The target is a bacterial hydroxymethylpyrimidine/phosphomethylpyrimidine kinase.

Target sequence: MRQPARALTIAGSDSGGGAGIQADLKTFQELGVYGMSALTAATVQNTFGVQGVYPLPPEAVAEQIRSVGVDIGVDALKTGMLFSGDIIASVAETVREFGWTKLVVDPVMVAKGGSELLREEAVNALKERLLPLAFVVTPNLPEAEKLAGLAIRNDRDRREAARRLVDLGARHAIIKGGHAEGPEAIDLLYDGSRFVELSGPRADTPRTHGTGCTFSAALTAGLAEGWDVVAAARRAKAFIQAAIEDGIRIGGGHGPTNHWAYRRRTASGGAPEKE

Starting binder, a 94-residue minibinder: NREIQQVELKIMYLFMMDDDDPEHYAYQVGFTKEALEKLLKVEKDEQIRELAQELIALAEEFIADPTDDNLEEFQEIGQEFMDYVEKYDKEQNQ

Predicted starting complex, target first:
């Protein structure tokens, strides 16, 4: 039997299972890779929201990464919410120690609405310490503006921002979102030489919570399997689109995206029913 | 200070919500209000206390009438709270 590809997520938890490392592990499982995690914070969380948050010490984060790295190993990895500059620095140092190259940085630092999520010293650490290690950085538009240091008002600005992200040390940049005419959402991939547009239907549903972390996890799974970055990104986009469209009604609050949806849609010949 | 951290982190998670349903924000605003009330029992900094009291009032307004405008007002003062605490922490470490 062939050994499975191994993917690591470094992020906060969601005790409700709809986001965080829980959602990332579900994504890895549905895409057929062996998922592992290094927890940055424990949350008290359900479909109504977050009732408490308990960040881990930076050394505890690094120890989890080393424990996985020395015994199991990692084919690709991603970062999600990292909370502080100290955790960011610890993660970056540890990734460098193992020489891992297929790192997907989801630079969680600015909400889609523009609200700052991280303190300035943490933003600086992400930009200076983690971004240069990225195989792919996957910002939303406000994050790309903050990282690249320019306003993005049109596609020319977006292309310039992507170039700057690669100049800052990332091997590839995927800028999520943008103002495209018509019904499609267009993400922009830059590989250091060429631009590739990643098209998909515009999300037309209020159930968009957690989509960025699931996209980066699905991308990481493809990279772990040895897919080229464009193919991995196209599958990741299809994965998250299915998960949004077929969202789960569970709990009394806002239910999660459906991590089963992609595999169920791509099954042919009447896949076996699960019990 | 655990109480300040709990407030900051709940505001951060509120900002991370990308949801068209204002009722989902109302629960999170409620959790944040509870953390702010606990903070006021122990916090001595006058500006932090003033921001917390303003946030509690805005939280009550939003929970009673969950509109986009009321949510935006809460979020704006929430950002101000986060900015002030960051500045405050820098000054205490000097």
């Amino acid at each position: 039997m062939r050994q499975p590809a191994r993917a690591l997520t470094i992020a906060g938890s969601d005790s409700g299972g709809g986001a965080g490392i829980q959602a990332d592990l579900k994504t890895f499982q549905e895409l057929g890779v062996y998922g592992m995690s290094a927890l940055t914070a424990a949350t008290v969380q359900n479909t109504f929201g977050v009732q408490g948050v308990y960040p881990l010490p930076p050394e505890a984060v690094a120890e989890q990464i080393r424990s996985v790295g020395v015994d199991i190993g990692v084919d690709a990895l991603k970062t999600g919410m990292l909370f502080s500059g100290d955790i960011i620095a610890s993660v970056a140092e540890t990734v460098r120690e193992f020489g891992w190259t297929k790192l997907v940085v989801d630079p969680v630092m600015v909400a889609k609405g523009g609200s700052e999520l991280l303190r300035e010293e943490a933003v600086n650490a992400l930009k200076e310490r983690l971004l240069p290690l990225a195989f792919v950085v996957t910002p939303n538009l406000p994050e790309a503006e903050k990282l690249a240091g320019l306003a993005i008002r049109n596609d020319r600005d977006r292309r310039e921002a992507a170039r700057r992200l690669v100049d800052l040390g990332a091997r590839h940049a995927i800028i999520k979102g943008g103002h495209a005419e018509g019904p499609e959402a267009i993400d922009l991939l830059y590989d250091g030489s060429r631009f590739v547009e990643l098209s998909g239907p515009r999300a037309d549903t209020p159930r968009t919570h957690g989509t960025g972390c699931t996209f980066s996890a699905a991308l990481t799974a493809g990279l772990a399997e040895g897919w080229d970055v464009v193919a991995a990104a196209r599958r990741a986009k299809a994965f998250i689109q299915a998960a949004i469209e077929d969202g789960i009604r569970i709990g009394g609050g806002h239910g999660p995206t459906n991590h089963w949806a992609y595999r169920r849609r791509t099954a042919s010949g009447g896949a076996p029913e699960k019990e | 200070n655990r109480e300040i951290q709990q407030v900051e982190l709940k505001i951060m998670y509120l900002f991370m919500m990308d949801d068209d349903d204002p009722e989902h924000y109302a629960y999170q605003v409620g959790f944040t209000k509870e953390a702010l009330e606990k903070l006021l029992k122990v916090e001595k900094d006058e500006q932090i206390r003033e921001l917390a009291q303003e946030l509690i009032a805005l939280a009550e307004e939003f929970i009673a009438d969950p509109t986009d405008d009321n949510l935006e007002e809460f979020q704006e003062i929430g950002q101000e709270f986060m900015d002030y605490v960051e500045k405050y922490d820098k000054e205490q470490n000097q």

Every structure and binding outcome described here is computed; none has been measured.

## Mutant 1: Glu86→Arg

The starting design is the first incumbent. Its Glu86, on helix 4, lies against the target's Arg119, and its side chain hydrogen-bonds to the backbone of the target's Glu120. The substitution swaps this acid for a longer, positively charged side chain.

Owing to Glu86→Arg, the complex is predicted to weaken, and the incumbent stays. The new arginine still rests on Arg119 and hydrogen-bonds to the backbone of the target's Leu117, but it loses the bond to Glu120. The likely reason is charge: two positive side chains now sit close together where a negative one faced a positive one.

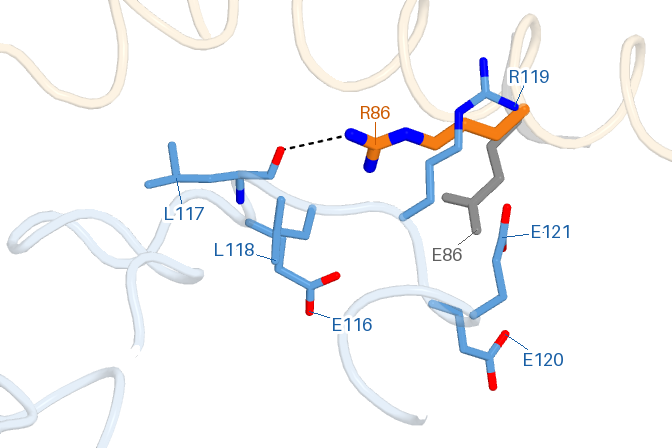
Glu86→Arg with the target's Leu117, Arg119 and Glu120; the old side chain is gray, the new one orange and the target blue. These views use one predicted model apiece and draw its polar contacts as dashes; the discussion ignores those that don't recur across predictions.

## Mutant 2: Tyr27→Trp

Tyr27 sits on helix 2 of the binder, where its ring lies against the ring of the target's Phe48. The substitution keeps an aromatic side chain but makes it larger.

When Tyr27→Trp is introduced, the complex with the target is predicted to be weaker, so the incumbent is unchanged. Trp27 keeps Phe48 and adds contact with the target's Gly253. Elsewhere, binder Asp18 gives up its salt bridge with the target's Lys112 while Asp20 forms one, and Asp19 loses its hydrogen bond to His254. The extra bulk may be hard to accommodate here, though the contacts do not settle the matter.

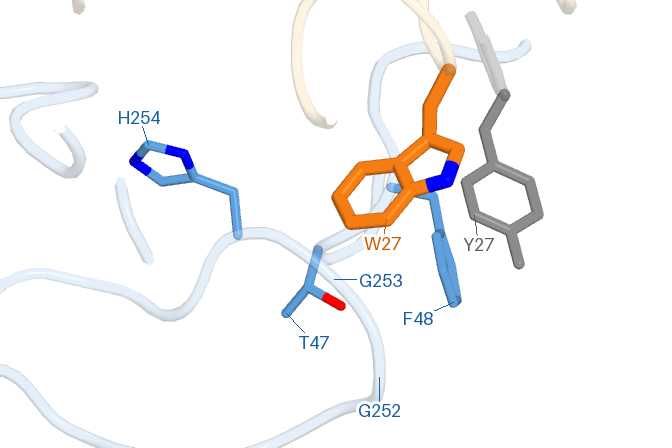
Tyr27→Trp beside the target's Phe48, Gly253 and His254.

## Mutant 3: Lys10→Leu + Tyr27→His

Lys10, on helix 1, lies along the target's Gln51 and hydrogen-bonds to that residue's backbone through its side chain. Tyr27 is again the helix 2 residue against Phe48. One substitution removes a charge; the other puts a smaller, more polar ring in place of tyrosine.

What Lys10→Leu + Tyr27→His does to binding is, by prediction, strengthen it. Both substitutions are carried forward in a new incumbent. Leu10 gives up the hydrogen bond but now touches the target's Val50 as well as Gln51, and His27 still meets Phe48. In the nearby loop, binder Asp21 gains a hydrogen bond to the target's His254. A greasy side chain plausibly suits the neighborhood of Val50 better than a charged one, but the two changes came together and neither can claim the gain.

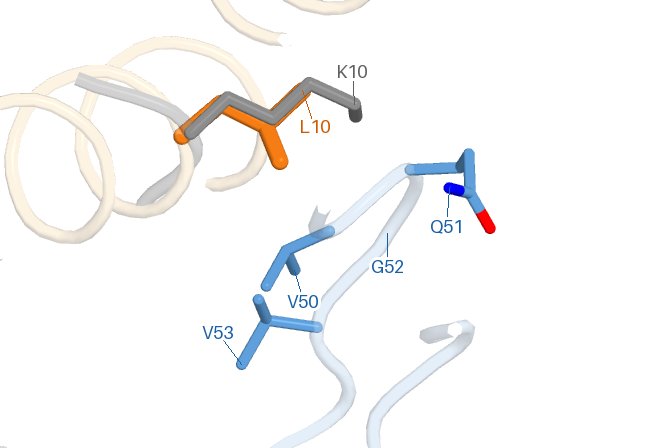
Lys10→Leu with the target's Val50, Gln51 and Gly52.

## Mutant 4: Gln5→Val + Gln6→Ile

These neighbors lie near the start of helix 1. Gln5 makes only marginal contact with the target's Pro55, while the side chain of Gln6 hydrogen-bonds to the backbone of Val53. Both substitutions trade a polar side chain for a hydrophobic one.

Owing to Gln5→Val + Gln6→Ile, the complex is expected to weaken, and the incumbent remains. Val5 settles more firmly against Pro55, and Ile6 lies on the target's Tyr54, but the hydrogen bond to Val53 is gone. An aliphatic side chain cannot replace that bond, which may outweigh the added greasy contact. The pair was not separated, so the share of each is unknown.

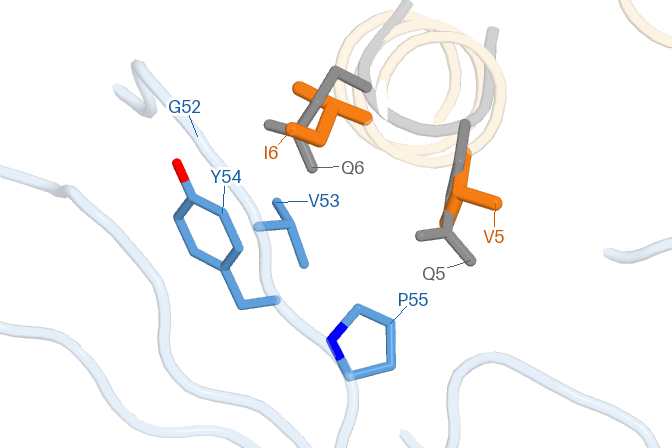
Gln5→Val and Gln6→Ile near the target's Val53, Tyr54 and Pro55.

## Mutant 5: Glu8→Gly

Glu8, on helix 1, forms a salt bridge with the target's Arg119. The substitution removes the whole side chain.

When Glu8→Gly is introduced, the complex with the target is predicted to be much weaker, and the incumbent holds. Gly8 has no lasting contact with the target, and the binder shifts in its modelled position. Met12 consequently loses the target's Met81, Phe83 and Leu117. The simplest inference is that Arg119 needs a negative partner here, and glycine offers none.

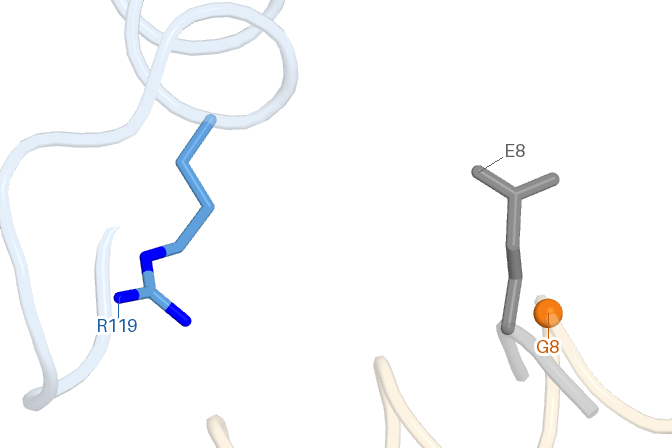
Glu8→Gly beside the target's Arg119.

## Mutant 6: Met12→Phe + Asp21→Ala

Met12 is on helix 1, nestled among the target's Met81, Phe83 and Leu117. Asp21 is in the loop after that helix, in contact with the target's His254 and hydrogen-bonded to it. The first substitution brings a rigid ring, the second a small, uncharged side chain.

What Met12→Phe + Asp21→Ala does to binding is, by prediction, weaken it, so neither is carried forward. Phe12 keeps Met81 and Leu117 but loses Phe83, and Ala21 no longer engages His254. Met16 also lets go of Met81. The stiffer ring may fit this hydrophobic patch less well than flexible methionine, but the pairing leaves the blame open.

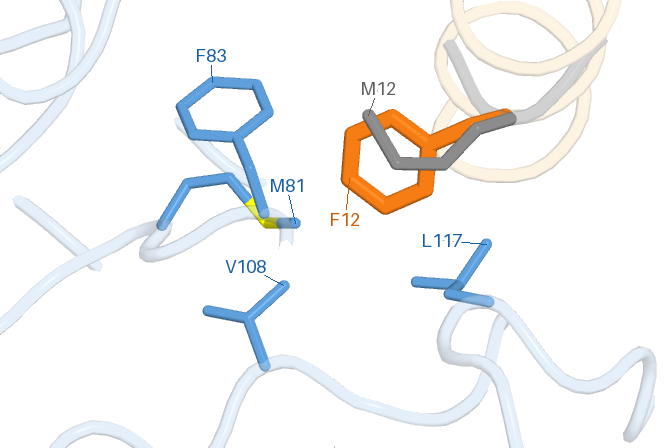
Met12→Phe with the target's Met81, Phe83 and Leu117.

## Mutant 7: Asp21→Ser

Asp21 is tested alone this time. In the incumbent it still contacts and hydrogen-bonds to the target's His254 from its loop; serine is smaller and carries no charge.

Owing to Asp21→Ser, the complex is predicted to stay about as it was, and the incumbent is kept. Ser21 makes no durable contact with the target. The hydrogen bond from Asp18's backbone to Thr208 and the salt bridge between binder Lys90 and the target's Glu120 also disappear. The Asp21 contact with His254 therefore seems to add little, perhaps because it lies in a polar loop region.

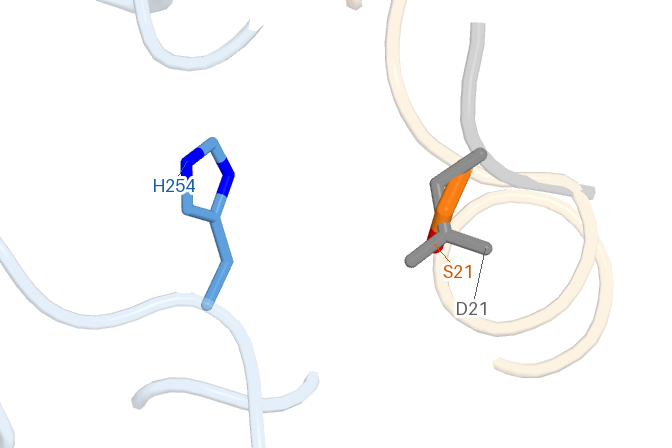
Asp21→Ser beside the target's His254.

## Mutant 8: Gln28→Val + Val85→Ile

Gln28, on helix 2, rests on the target's Val50 and hydrogen-bonds to its backbone through the side chain. Val85, on helix 4, only grazes Arg119. The first substitution exchanges an amide for an aliphatic group; the second adds a little bulk.

When Gln28→Val + Val85→Ile is introduced, the complex with the target is predicted to be weaker, and the incumbent stays. Val28 makes only slight contact with Phe48 and Gly49, while Ile85 touches Arg119 as lightly as valine did. Losing the hydrogen bond to Val50 is the likelier cause, since valine cannot form it, although Val85→Ile was not tested separately.

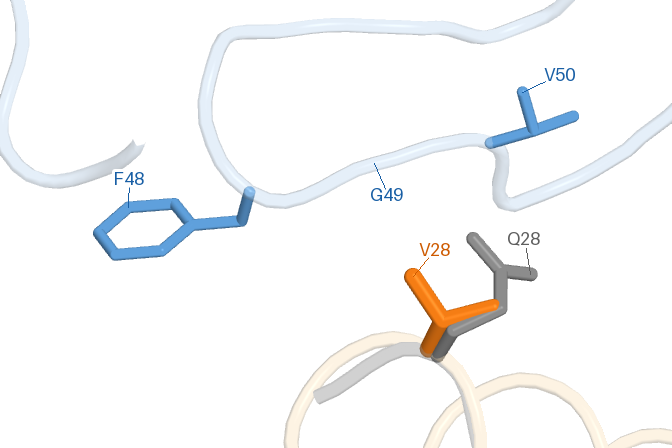
Gln28→Val near the target's Phe48, Gly49 and Val50.

## Mutant 9: Leu10→Ile

Leu10, one of the residues carried into the incumbent, sits on helix 1 against the target's Val50 and Gln51. Isoleucine is equally greasy and similar in size, but branches closer to the backbone.

What Leu10→Ile does to binding is, by prediction, leave it about as is. The incumbent keeps its leucine. Ile10 touches Gln51 and Gly52 rather than Val50 and Gln51, and Asp21 loses its contacts with His254. The result suggests that this position accepts either aliphatic shape.

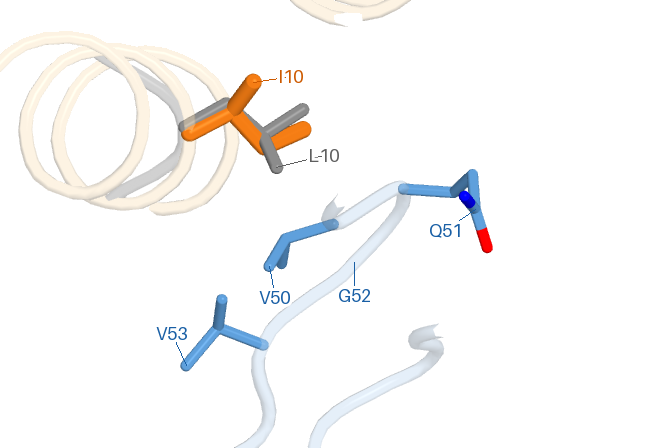
Leu10→Ile with the target's Val50, Gln51 and Gly52.

## Mutant 10: Leu9→Ile

Next door on helix 1, Leu9 lies against the target's Val53, Pro55 and Phe83. This is the same exchange of one aliphatic side chain for another.

Owing to Leu9→Ile, the complex is predicted to weaken, and the incumbent is retained. Ile9 reaches the same three target residues, and binder Phe31 even gains contact with Val50. The contacts thus do not explain the loss; a less favorable fit of the branched side chain is possible, but unproven.

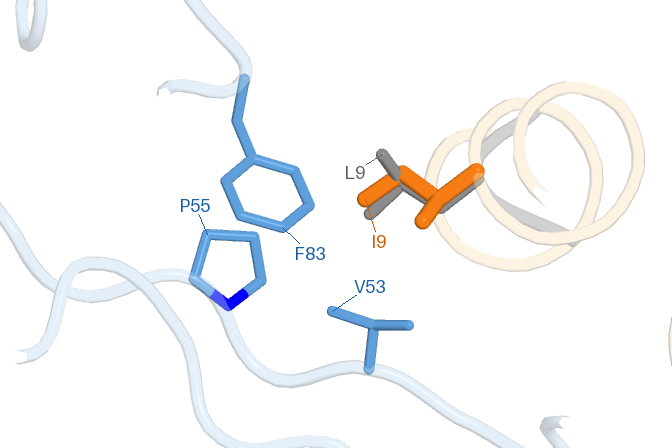
Leu9→Ile with the target's Val53, Pro55 and Phe83.

## Mutant 11: Met82→Arg

Met82 is on helix 4, where it makes only faint contact with the target's Glu116 and Leu117. The substitution introduces a long, positively charged side chain with several hydrogen-bonding groups.

When Met82→Arg is introduced, the complex with the target is predicted to be tighter, and the mutant becomes the incumbent. The side chain of Arg82 hydrogen-bonds to the backbone of both Glu116 and Leu117. Asp18 loses its packing against Lys112 and its backbone bond to Thr208, evidently without canceling the gain. Arginine probably helps because it can meet exposed polar backbone that methionine cannot.

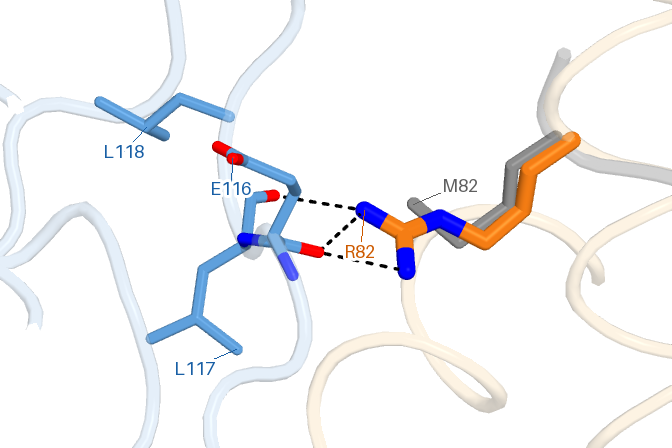
Met82→Arg with the target's Glu116 and Leu117.

## Mutant 12: Phe31→Leu + Glu86→Lys

Phe31, on helix 2, covers the target's Phe48, Gly49 and Gln51. Glu86, on helix 4, still contacts Arg119 and hydrogen-bonds to the backbone of Glu120. The substitutions remove an aromatic ring and reverse a charge.

What Phe31→Leu + Glu86→Lys does to binding is, by prediction, weaken it severely. The incumbent is unchanged. Leu31 loses Phe48, Lys86 forms a salt bridge with the target's Glu121 instead of its former contacts, and the binder shifts, costing Met12 its hold on Met81 and Leu117. Loss of the ring and of the negative charge near Arg119 could both contribute; the pair cannot tell them apart.

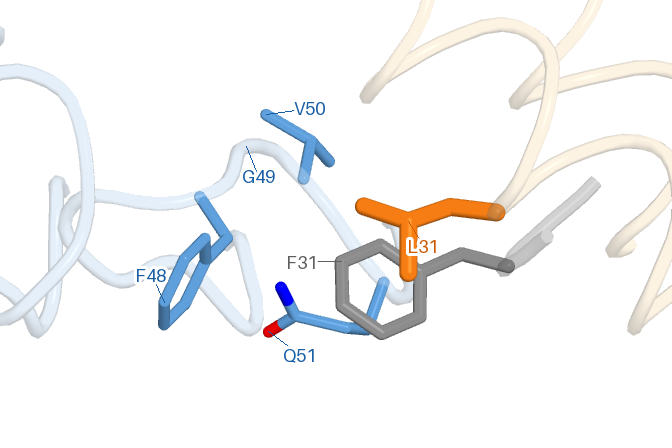
Phe31→Leu near the target's Phe48, Gly49 and Gln51.

## Mutant 13: Gln5→Asn + Met12→Glu

In the current incumbent, Gln5 rests on the target's Pro55, and Met12 fills its place among Met81, Phe83 and Leu117. Asparagine is a shorter version of glutamine; glutamate brings a negative charge to the methionine position.

Owing to Gln5→Asn + Met12→Glu, the complex is predicted to weaken drastically, and the incumbent stands. Asn5 loses Pro55, Glu12 only skims Phe83, and the binder moves from its earlier placement. A charge set among hydrophobic target residues is the probable main problem, though the shorter Asn5 may also count.

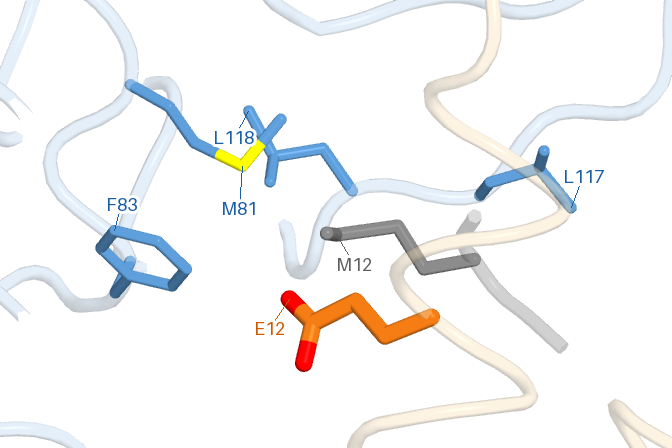
Met12→Glu with the target's Met81, Phe83 and Leu117.

## Mutant 14: Leu10→Tyr + Phe15→Tyr

Leu10 lies on Val50 and Gln51. Phe15, farther along helix 1, lies against the target's Ser115. Both substitutions install tyrosine, one in place of an aliphatic side chain and one by adding a hydroxyl to an existing ring.

When Leu10→Tyr + Phe15→Tyr is introduced, the complex with the target is predicted to be far weaker, and the incumbent remains. Yet Tyr10 hydrogen-bonds to the backbone of Gln51 and Gly52, and Tyr15 touches Leu117 as well as Ser115. The added contacts do not account for the loss. Tyrosine's bulk at position 10 may be a poor fit, but the effects are not isolated.

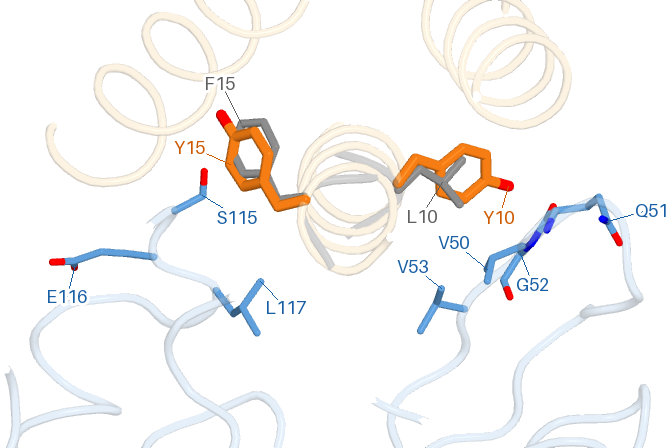
Leu10→Tyr and Phe15→Tyr with the target's Gln51, Gly52, Ser115 and Leu117.

## Mutant 15: Glu8→Ile + Phe15→Tyr

Glu8 holds its salt bridge with Arg119, and Phe15 lies on Ser115. Here an acid gives way to a greasy side chain, alongside the same added hydroxyl at position 15.

What Glu8→Ile + Phe15→Tyr does to binding is, by prediction, weaken it greatly, so the incumbent is kept. Ile8 finds no steady partner on the target. Tyr15 spreads over Ala111, Ser115 and Leu117, while Gln5 loses Pro55 and Met12 loses Met81. As with glycine at position 8, Arg119 is left without its negative partner, a likely but not isolated cause.

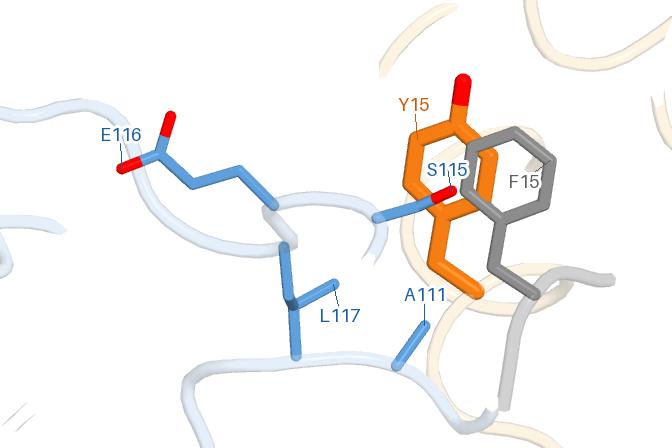
Phe15→Tyr with the target's Ala111, Ser115 and Leu117.

## Mutant 16: Glu8→Asp + Phe31→Gly

Glu8 is again the partner of Arg119, and Phe31 the ring over Phe48, Gly49 and Gln51. Aspartate keeps the charge on a shorter side chain; glycine leaves nothing at position 31.

Owing to Glu8→Asp + Phe31→Gly, the complex is predicted to weaken, and the incumbent stays. Asp8 preserves the salt bridge, whereas Gly31 has no stable contact with the target. The missing aromatic surface is the more likely culprit, though the shorter acid has not been tested on its own.

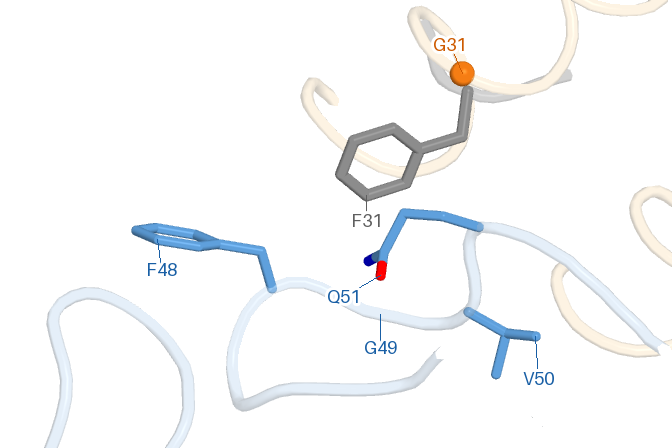
Phe31→Gly with the target's Phe48, Gly49 and Gln51.

## Mutant 17: Leu9→Ile + Phe15→Tyr

In this incumbent, Leu9 lies on Val53 and Pro55, and Phe15 on Ser115. Both substitutions have appeared before, but not together.

When Leu9→Ile + Phe15→Tyr is introduced, the complex with the target is predicted to be weaker, and the incumbent is not replaced. Both new side chains keep the contacts of the old ones. Arg2 gains Tyr54, while Asp19 loses its hydrogen bond to His254. Leu9→Ile was also unfavorable alone, so it may contribute here, but the contacts give no clear reason.

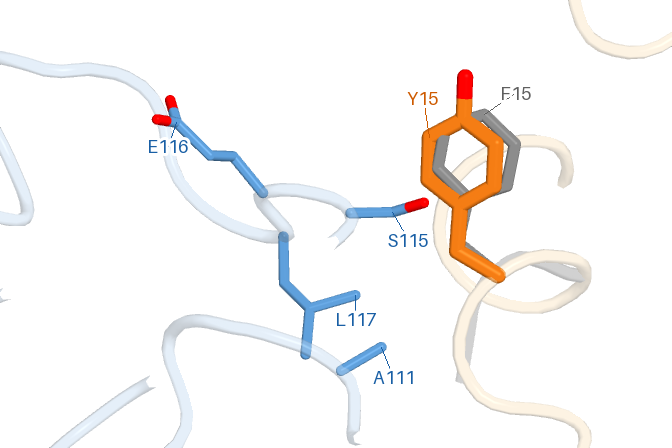
Phe15→Tyr with the target's Ala111, Ser115 and Leu117.

## Final design

The overall best is the incumbent from Met82→Arg, which also carries Lys10→Leu and Tyr27→His. It is predicted to bind far more strongly than the starting design.

Final binder sequence: NREIQQVELLIMYLFMMDDDDPEHYAHQVGFTKEALEKLLKVEKDEQIRELAQELIALAEEFIADPTDDNLEEFQEIGQEFRDYVEKYDKEQNQ

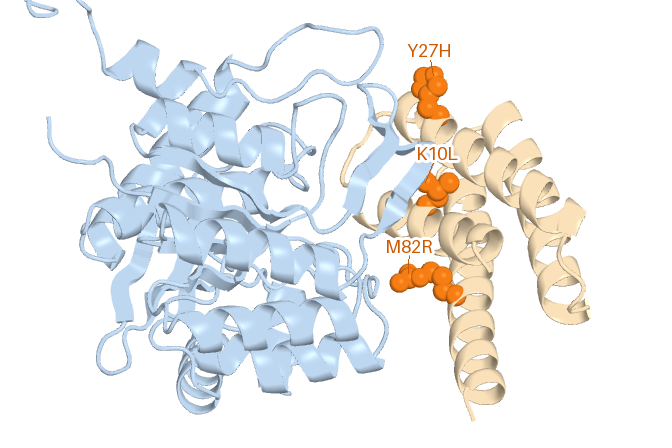
The whole final complex, with the target pale blue, the binder pale orange and the side chains that differ from the start shown as orange spheres.

## What this target wants from a binder

The predictions favor a helix 1 that matches the target's mix of greasy and charged surface. Position 8 should carry an acid for Arg119; both uncharged replacements go with large losses. Position 9 favors leucine over isoleucine, while position 10 accepts either, with tyrosine a doubtful choice. Position 12 calls for a flexible hydrophobic side chain among Met81, Phe83 and Leu117; a charge there is best avoided. Phenylalanine is the safer choice at 15, since tyrosine appears only in weaker mutants, always with a partner.

On helix 2, an aromatic side chain at 31 seems worth keeping over Phe48, and glutamine at 28 for the backbone of Val50, though neither was tested alone. Position 27 favors a modest ring over tryptophan. Gln6 likewise appears useful for its bond to the backbone of Val53.

On helix 4, arginine at 82 suits the backbone of Glu116 and Leu117, while position 86 favors an acid beside Arg119 and should not be made positive. The loop contact from Asp21 to His254 looks dispensable. Above all, added contacts alone do not promise a stronger predicted complex: charge and shape must suit the site too.